# Mutating a minibinder against a sugar-binding domain

Target, a sugar-binding domain-containing protein from Enterobacteriaceae (possibly a single domain of it): MAIVGIGAVSQQDDATIIRSGYISQGEQLMIGRKGAVGDILGYFFDAKGDVVTDIKIHNELIGLPLSALKTIPVRVGVAGGENKAEAIAAAIKGGYINALVTDQDTAAAILRS

Starting binder, a 64-residue miniprotein: SPELNFLIQETKSGVYIITVKGEKIIKAAEWIRKHSEEAKAKGKSVEFVSRDEKGNITETFRVN

Computed backbone of the complex, before any changes:
Amino acid sequence: MAIVGIGAVSQQDDATIIRSGYISQGEQLMIGRKGAVGDILGYFFDAKGDVVTDIKIHNELIGLPLSALKTIPVRVGVAGGENKAEAIAAAIKGGYINALVTDQDTAAAILRS
Amino acid sequence: SPELNFLIQETKSGVYIITVKGEKIIKAAEWIRKHSEEAKAKGKSVEFVSRDEKGNITETFRVN
């Protein structure tokens, strides 16, 4: 079983981007302009769930790639807040998670779509 | 009986949505991880269930 956080990419200051100095606000905006709506394990994906290409930080990541994540039978996403609904929907479309722990408003948004 | 009060629903595509109060999201994830690891160490599977106010099972999420 894997448990992973889901981050959202937005045009506004977003707490889902790592604030430890790994990426700047300008880099976040450029990642969003390339079509990224969310991330898992630092890999950014678009609204179809496809990993966005030509992302510099993808070459600097250490650990489990998303292809290896998908080989794990039970994959639990962890995300709260309605601002994450698009990123969560994309993660489901990409097949990265098959379970989600979330709050009521976010759950309602996902179940309506 | 956990201190966590959660609801389990399934999407049309078969994804399980485990709903908790927003401040309990991390605690619920750790509780799921802990119980799944304990069952695996014993060579067993685990099921997480949601219940209505009458105690009827409304959904089941199976791990392993």
């Amino acid at each position: 079983m894997a448990i992973v956080g889901i981050g959202a990419v937005s045009q506004q200051d977003d707490a889902t981007i790592i604030r430890s100095g790994y990426i700047s606000q300008g880099e976040q905006l450029m990642i969003g302009r390339k079509g990224a709506v969310g991330d898992i394990l630092g890999y950014f994906f678009d609204a179809k769930g496809d990993v966005v290409t030509d992302i510099k930080i993808h070459n600097e990541l250490i650990g489990l790639p998303l292809s290896a994540l998908k080989t794990i039978p039970v994959r639990v996403g962890v995300a709260g807040g309605e601002n994450k609904a698009e990123a969560i929907a994309a993660a489901i479309k990409g097949g990265y998670i098959n379970a989600l722990v979330t709050d009521q408003d976010t759950a309602a948004a996902i179940l309506r779509s | 009986s956990p201190e966590l009060n959660f609801l389990i629903q399934e999407t049309k595509s078969g994804v399980y949505i485990i709903t908790v109060k927003g401040e309990k999201i991390i605690k619920a994830a750790e509780w799921i991880r802990k119980h799944s690891e304990e069952a695996k160490a014993k060579g067993k599977s685990v099921e997480f269930v949601s219940r209505d106010e009458k105690g009827n099972i409304t959904e089941t999420f199976r791990v392993n």

The site centres on the target strand running from Ala99 to Thr102. Strand 2 of the binder lies alongside it, with backbone hydrogen bonds from Tyr16, Ile18 and the following loop residue, Val20, to target Asn98, Leu100 and Thr102. On one side, the binder's strand side chains meet target Ile92, Gln104, Ala107 and Leu111, all in helices. On the other, binder helix 1 and strand 4 cover target Met1, Ile3, Val74 and Val78.

Every structure here is predicted, and each effect is a model's rating of the interface rather than a measurement. Each design is made from the best design so far and compared with it. Mutations are always in the binder.

## Strand 2 and the loop before strand 1

Q: Val15, in strand 2, rests against target Ile92, Asn98 and Ala99. What does p.Val15Tyr do?

A: It is predicted to impair binding severely, and the starting design stays. The model can no longer place the binder with confidence. A tyrosine ring is probably too bulky so close to the paired strands.

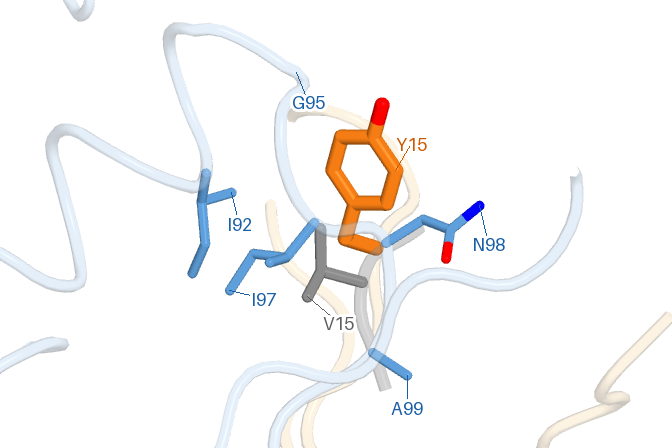
p.Val15Tyr with target Ile92, Asn98 and Ala99, showing the old side chain in gray, the new one in orange and target residues in blue. The close-ups each come from a single predicted structure, whose polar contacts are dashed; the text goes by what most predictions agree on, which may be fewer bonds.

Q: How does p.Val15Thr fare against the same three target residues?

A: It is predicted to bind more tightly and becomes the best design so far. Threonine keeps all of valine's partners. It has nearly the same branched, strand-friendly shape, and its hydroxyl may suit the polar surroundings of target Asn98, although no new hydrogen bond appears.

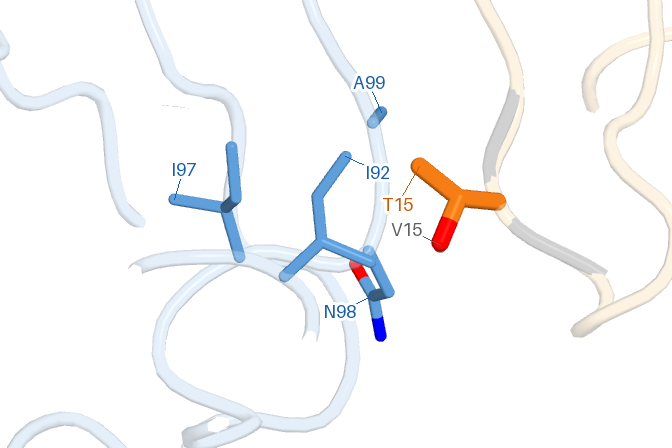
p.Val15Thr with target Ile92, Asn98 and Ala99.

Q: Phe6 sits in a loop and has no consistent contact with the target. What follows from p.Phe6Met?

A: The design ranks higher, so Met6 is carried forward along with Thr15. Methionine makes no lasting contact either, and the interface does not explain the gain.

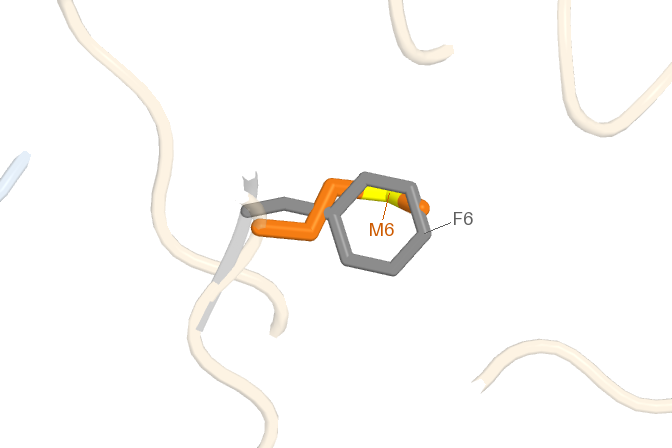
p.Phe6Met, with no target residue near enough to be drawn.

## Helix 1 and the neighbouring strands

Q: Ser36, in helix 1, lies against target Met1. What is the effect of p.Ser36Pro?

A: The calculation strongly disfavors it, and Ser36 stays. Proline only grazes target Met1, and the surrounding contacts shift. Binder Arg33 leaves target Met1, and binder Phe61 leaves target Val74 and Ala99. Instead, binder Val46 and Phe48 reach target Val74, with Phe48 also meeting Met1. Proline lacks the backbone NH that a helix needs, so it probably distorts helix 1.

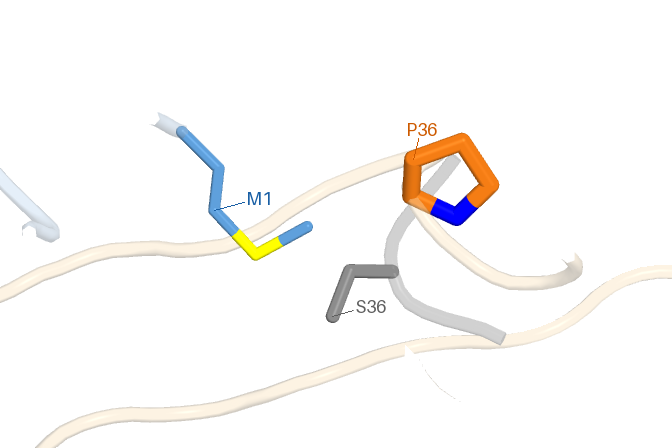
p.Ser36Pro beside target Met1.

Q: Arg33, also in helix 1, touches target Met1 and Ile3. What happens when p.Arg33Glu reverses its charge?

A: The ranking is about the same, and arginine is retained. Glutamate touches both target residues too. These partners are nonpolar, so the carbon stem of the side chain probably matters more than the charge at its tip.

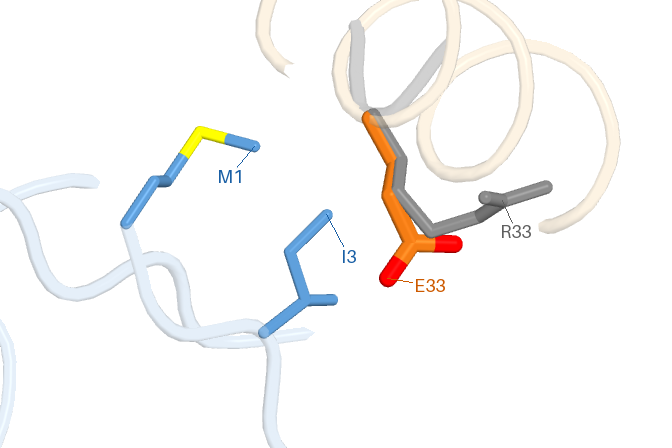
p.Arg33Glu with target Met1 and Ile3.

Q: Thr11, in strand 1, just brushes target Leu111. How does p.Thr11Asn compare?

A: Predicted binding is essentially unchanged, and the mutation is not kept. Asparagine makes only faint contact with target Ile92 and Leu111. At this fringe of the site, one small polar residue seems to serve as well as the other.

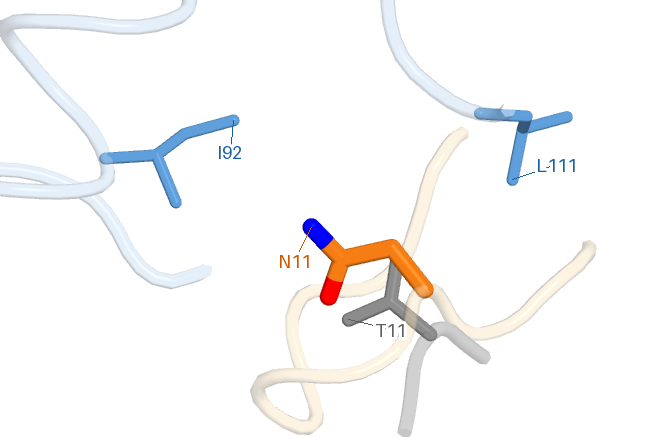
p.Thr11Asn near target Ile92 and Leu111.

Q: Ile25, early in helix 1, leans on target Thr102 and Asp103. What comes of shortening it with p.Ile25Val?

A: The design ranks about level, so Ile25 remains. Valine holds both contacts and adds target Val101, while binder Arg33 loses target Met1 and binder Val63 loses target Val74. A slightly smaller branched, nonpolar side chain apparently does the same job.

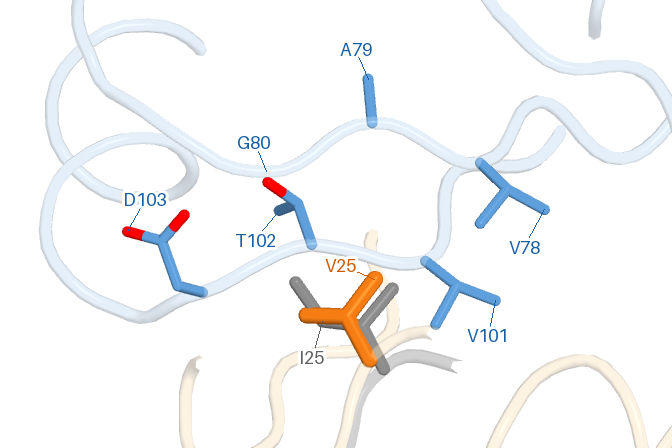
p.Ile25Val with target Val101, Thr102 and Asp103.

Q: Ala29, in helix 1, faces and touches target Val78. What does p.Ala29His do?

A: It ranks far worse and is dropped. No reliable arrangement of the complex emerges. The helix probably lies too close to the target here to admit an imidazole ring, which is also a polar partner for a valine.

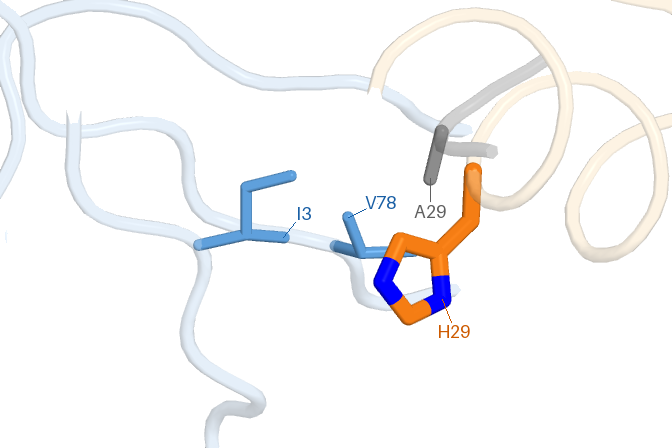
p.Ala29His with target Ile3 and Val78.

Q: Back at Ser36 and its contact with target Met1, what is the result of p.Ser36Ala?

A: The calculation has no real preference, and serine stays. Alanine still meets target Met1, though binder Arg33 no longer does. The hydroxyl appears dispensable, which supports the idea that proline's problem lies in the backbone.

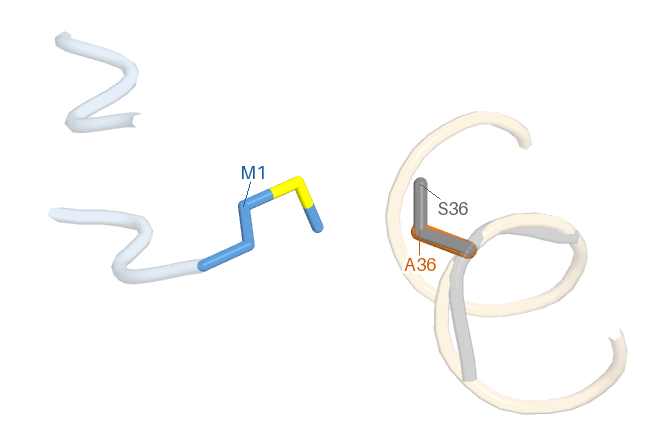
p.Ser36Ala beside target Met1.

Q: Gly14, at the start of strand 2, is in marginal contact with target Asn98. How does p.Gly14Asp fare?

A: It is predicted to bind more weakly, so glycine is kept. Aspartate gets no better hold on target Asn98. Binder Ile25 gains target Val101, but binder Tyr16 loses its side-on contact with target Ala99, and binder Ile17 loses target Leu100 and Ala107. Glycine may permit a backbone shape that seats the rest of the strand.

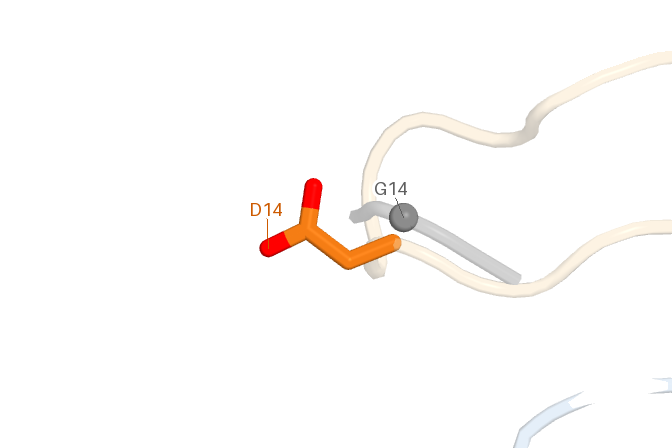
p.Gly14Asp, with no target residue close enough to appear.

Q: Ile32, in helix 1, sits against target Met1. What is expected of p.Ile32Trp?

A: The calculation disfavors it heavily, and Ile32 stays. The binder's position on the target becomes uncertain. Tryptophan is hydrophobic like isoleucine, but its broad, rigid rings probably cannot fit between the helix and the target.

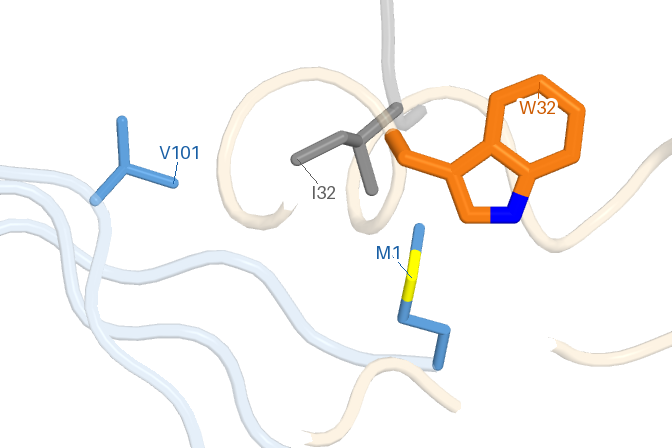
p.Ile32Trp laid onto the earlier design's pose, with target Met1 and Val101.

## The loop after strand 2, strand 4 and helix 1

Q: Val20, in the loop after strand 2, forms a backbone hydrogen bond with target Thr102. What does p.Val20Leu do?

A: It is predicted to bind far more weakly and is set aside. Leucine has no persistent contact with the target, so the hydrogen bond is gone, and binder Val63 also loses target Val74. Even a backbone bond can depend on the side chain: valine favors an extended backbone, and the longer leucine may push the loop out of position.

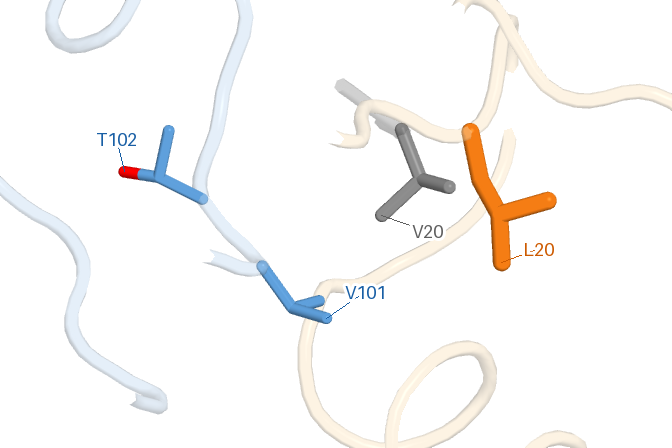
p.Val20Leu with target Val101 and Thr102.

Q: Val63, in strand 4, nestles against target Met1 and Val74. How does p.Val63Ser compare?

A: It ranks lower, and valine remains. Serine only skims the two residues. Binder Phe61 picks up target Met1 and Val76, while binder Arg33 loses target Met1. A small polar side chain probably covers this hydrophobic patch less well, and the new Phe61 contacts do not make up for it.

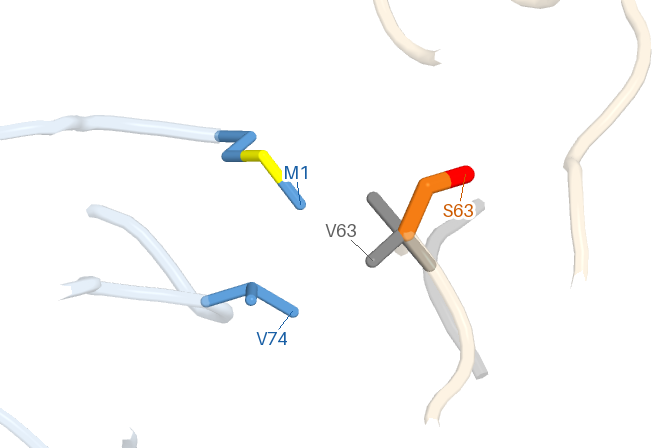
p.Val63Ser with target Met1 and Val74.

Q: Ala29 offers only a methyl group to target Val78. What is the effect of p.Ala29Ile?

A: Predicted binding is greatly impaired, so alanine stays. Isoleucine still touches target Val78, but binder Ile17 loses target Ala107. With both a polar ring and a nonpolar chain disfavored, size is the likely limit. Extra bulk may wedge the binder away from its seat.

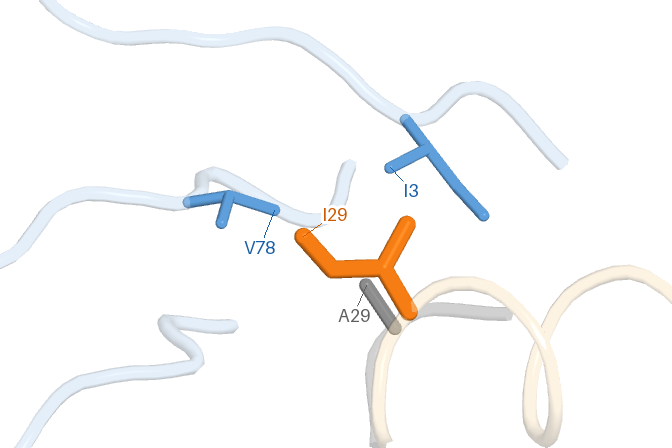
p.Ala29Ile with target Ile3 and Val78.

Q: Ile25 contacts target Thr102 and Asp103. What follows from p.Ile25Asp?

A: The design ranks much lower and is not kept. The model finds no convincing way to dock it. Since valine is tolerated, lost size alone is an unlikely cause. Aspartate probably strips away nonpolar packing while bringing a negative charge close to that of target Asp103.

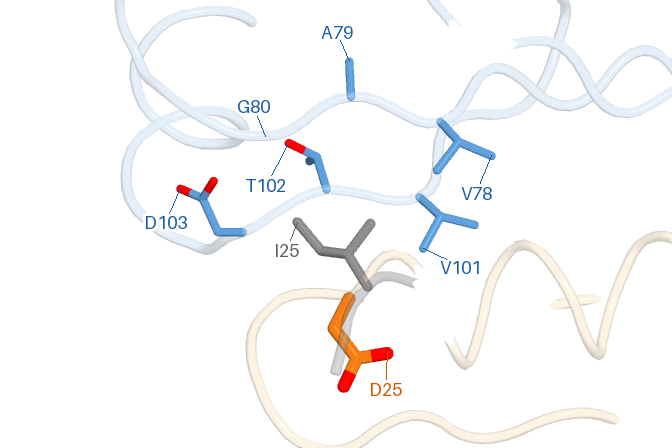
p.Ile25Asp laid onto the earlier design's pose, with target Val101, Thr102 and Asp103.

Q: Phe61, in strand 4, spans target Val74 and Ala99. How does p.Phe61Leu fare?

A: It is strongly disfavored by the calculation, and Phe61 stays. Leucine keeps no regular contact with the target, and binder Arg33 loses target Met1. Hydrophobic character alone seems insufficient here, probably because it takes the longer aromatic side chain to reach across the gap.

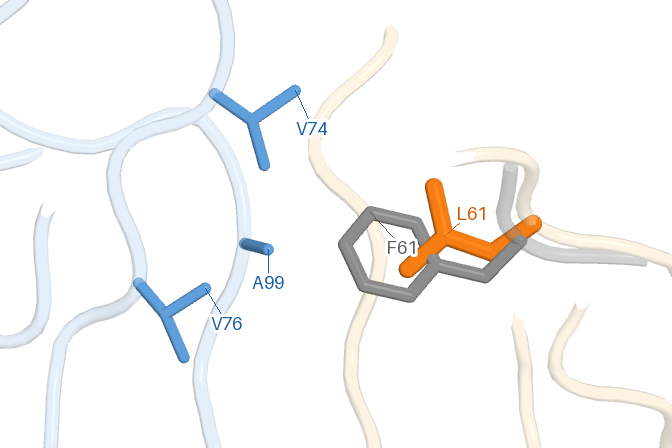
p.Phe61Leu with target Val74, Val76 and Ala99.

## The rim of the site

Q: Position 15 now holds threonine, against target Ile92, Asn98 and Ala99. What does p.Thr15Phe do?

A: It is predicted to impair binding, so Thr15 is retained. The ring keeps those partners and adds target Ile97 and Leu100, and binder Phe61 gains target Val76. However, binder Ile17 loses target Leu100, and binder Arg33 loses target Met1. As with tyrosine, bulk is the likely problem: the ring seems to gain contacts at its neighbour's expense.

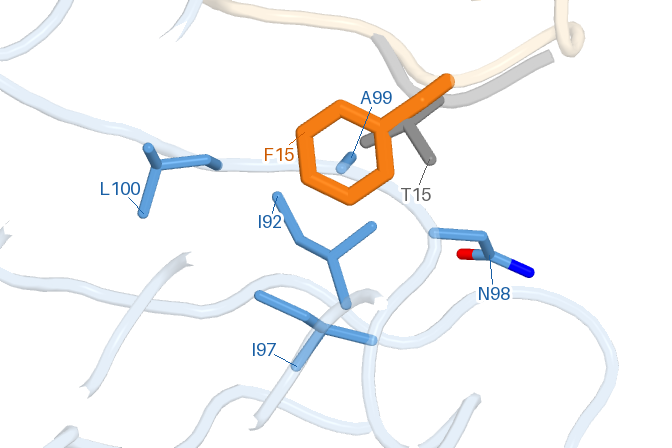
p.Thr15Phe with target Ile92, Ile97, Asn98, Ala99 and Leu100.

Q: Gln9, in strand 1, touches target Leu111 only lightly in the best design so far. What is the result of p.Gln9Asn?

A: It ranks worse, and glutamine stays. Asparagine actually makes firmer contact with target Leu111, so the contacts do not account for the decline. Its weaker preference for strands may play a part.

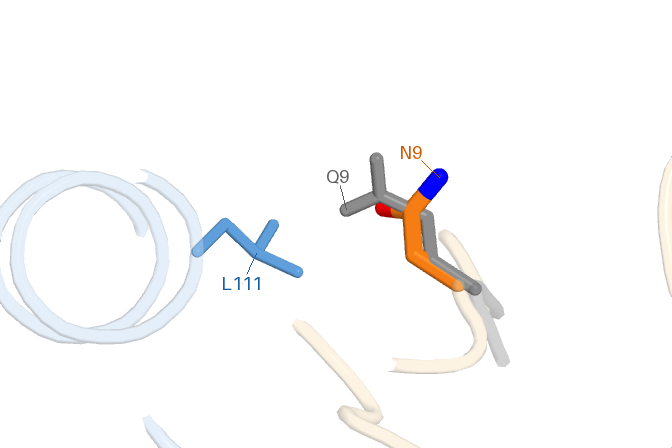
p.Gln9Asn beside target Leu111.

Q: Gly22, at the start of helix 1, is just within reach of target Asp103. How does p.Gly22Arg compare?

A: There is little change in predicted binding, and Gly22 is kept. Arginine lies against target Gly80 and Asp103 and forms a salt bridge with the latter. At the rim, the cost of shedding water and restraining a long side chain may cancel what the bridge offers.

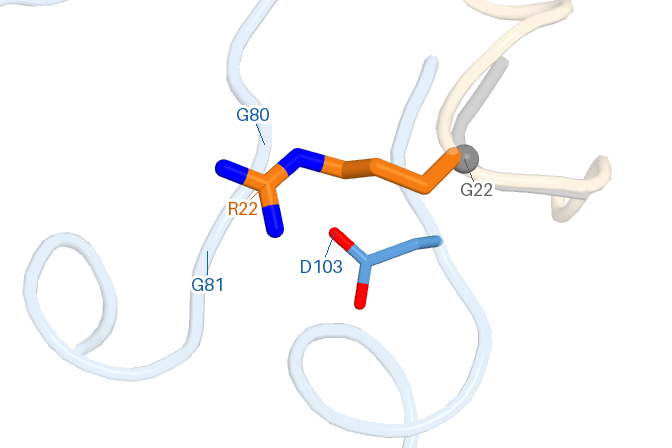
p.Gly22Arg with target Gly80, Gly81 and Asp103.

## The resulting complex

The best design overall is p.Phe6Met/p.Val15Thr: SPELNMLIQETKSGTYIITVKGEKIIKAAEWIRKHSEEAKAKGKSVEFVSRDEKGNITETFRVN

It ranks far higher than the starting design, and its interface is predicted with confidence. Each mutation improves the ranking at its own step, and the strand pairing of the starting design is preserved.

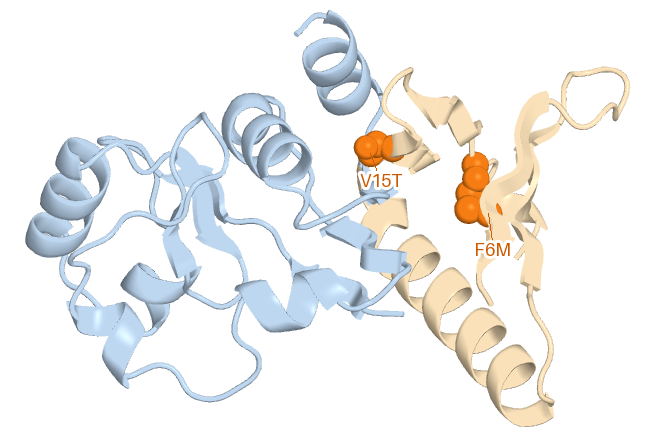
The whole final complex, with the target in pale blue, the binder in pale orange and the side chains changed by p.Phe6Met/p.Val15Thr as orange spheres.

## What this target wants from a binder

The predictions favor a strand whose backbone pairs with target Asn98, Leu100 and Thr102, here through binder Tyr16, Ile18 and Val20. Along that strand, binder Ile17 covers target Leu100 and Ala107, and binder Thr19 meets target Asp103, Gln104 and Ala107. Glycine is preferred to aspartate at binder position 14, and valine to leucine at 20. Position 15 does best with small, branched threonine and worse with aromatic rings.

Over the target's hydrophobic face, the favored side chains are nonpolar and closely sized. In the binder, that means isoleucine or valine at 25, alanine at 29, isoleucine at 32, phenylalanine at 61 and valine at 63. Away from this core, Met6 and Gln9 are preferred for reasons the contacts leave open. Positions 11, 22 and 33 tolerate the replacements tried, and 36 accepts serine or alanine.

The calculations argue against added bulk at binder positions 15, 20, 29 and 32, a negative charge at 25, proline at 36, and smaller side chains at 61 and 63. They favor preserving the close fit of strand and helix over adding contacts, since even a new salt bridge brings no predicted gain.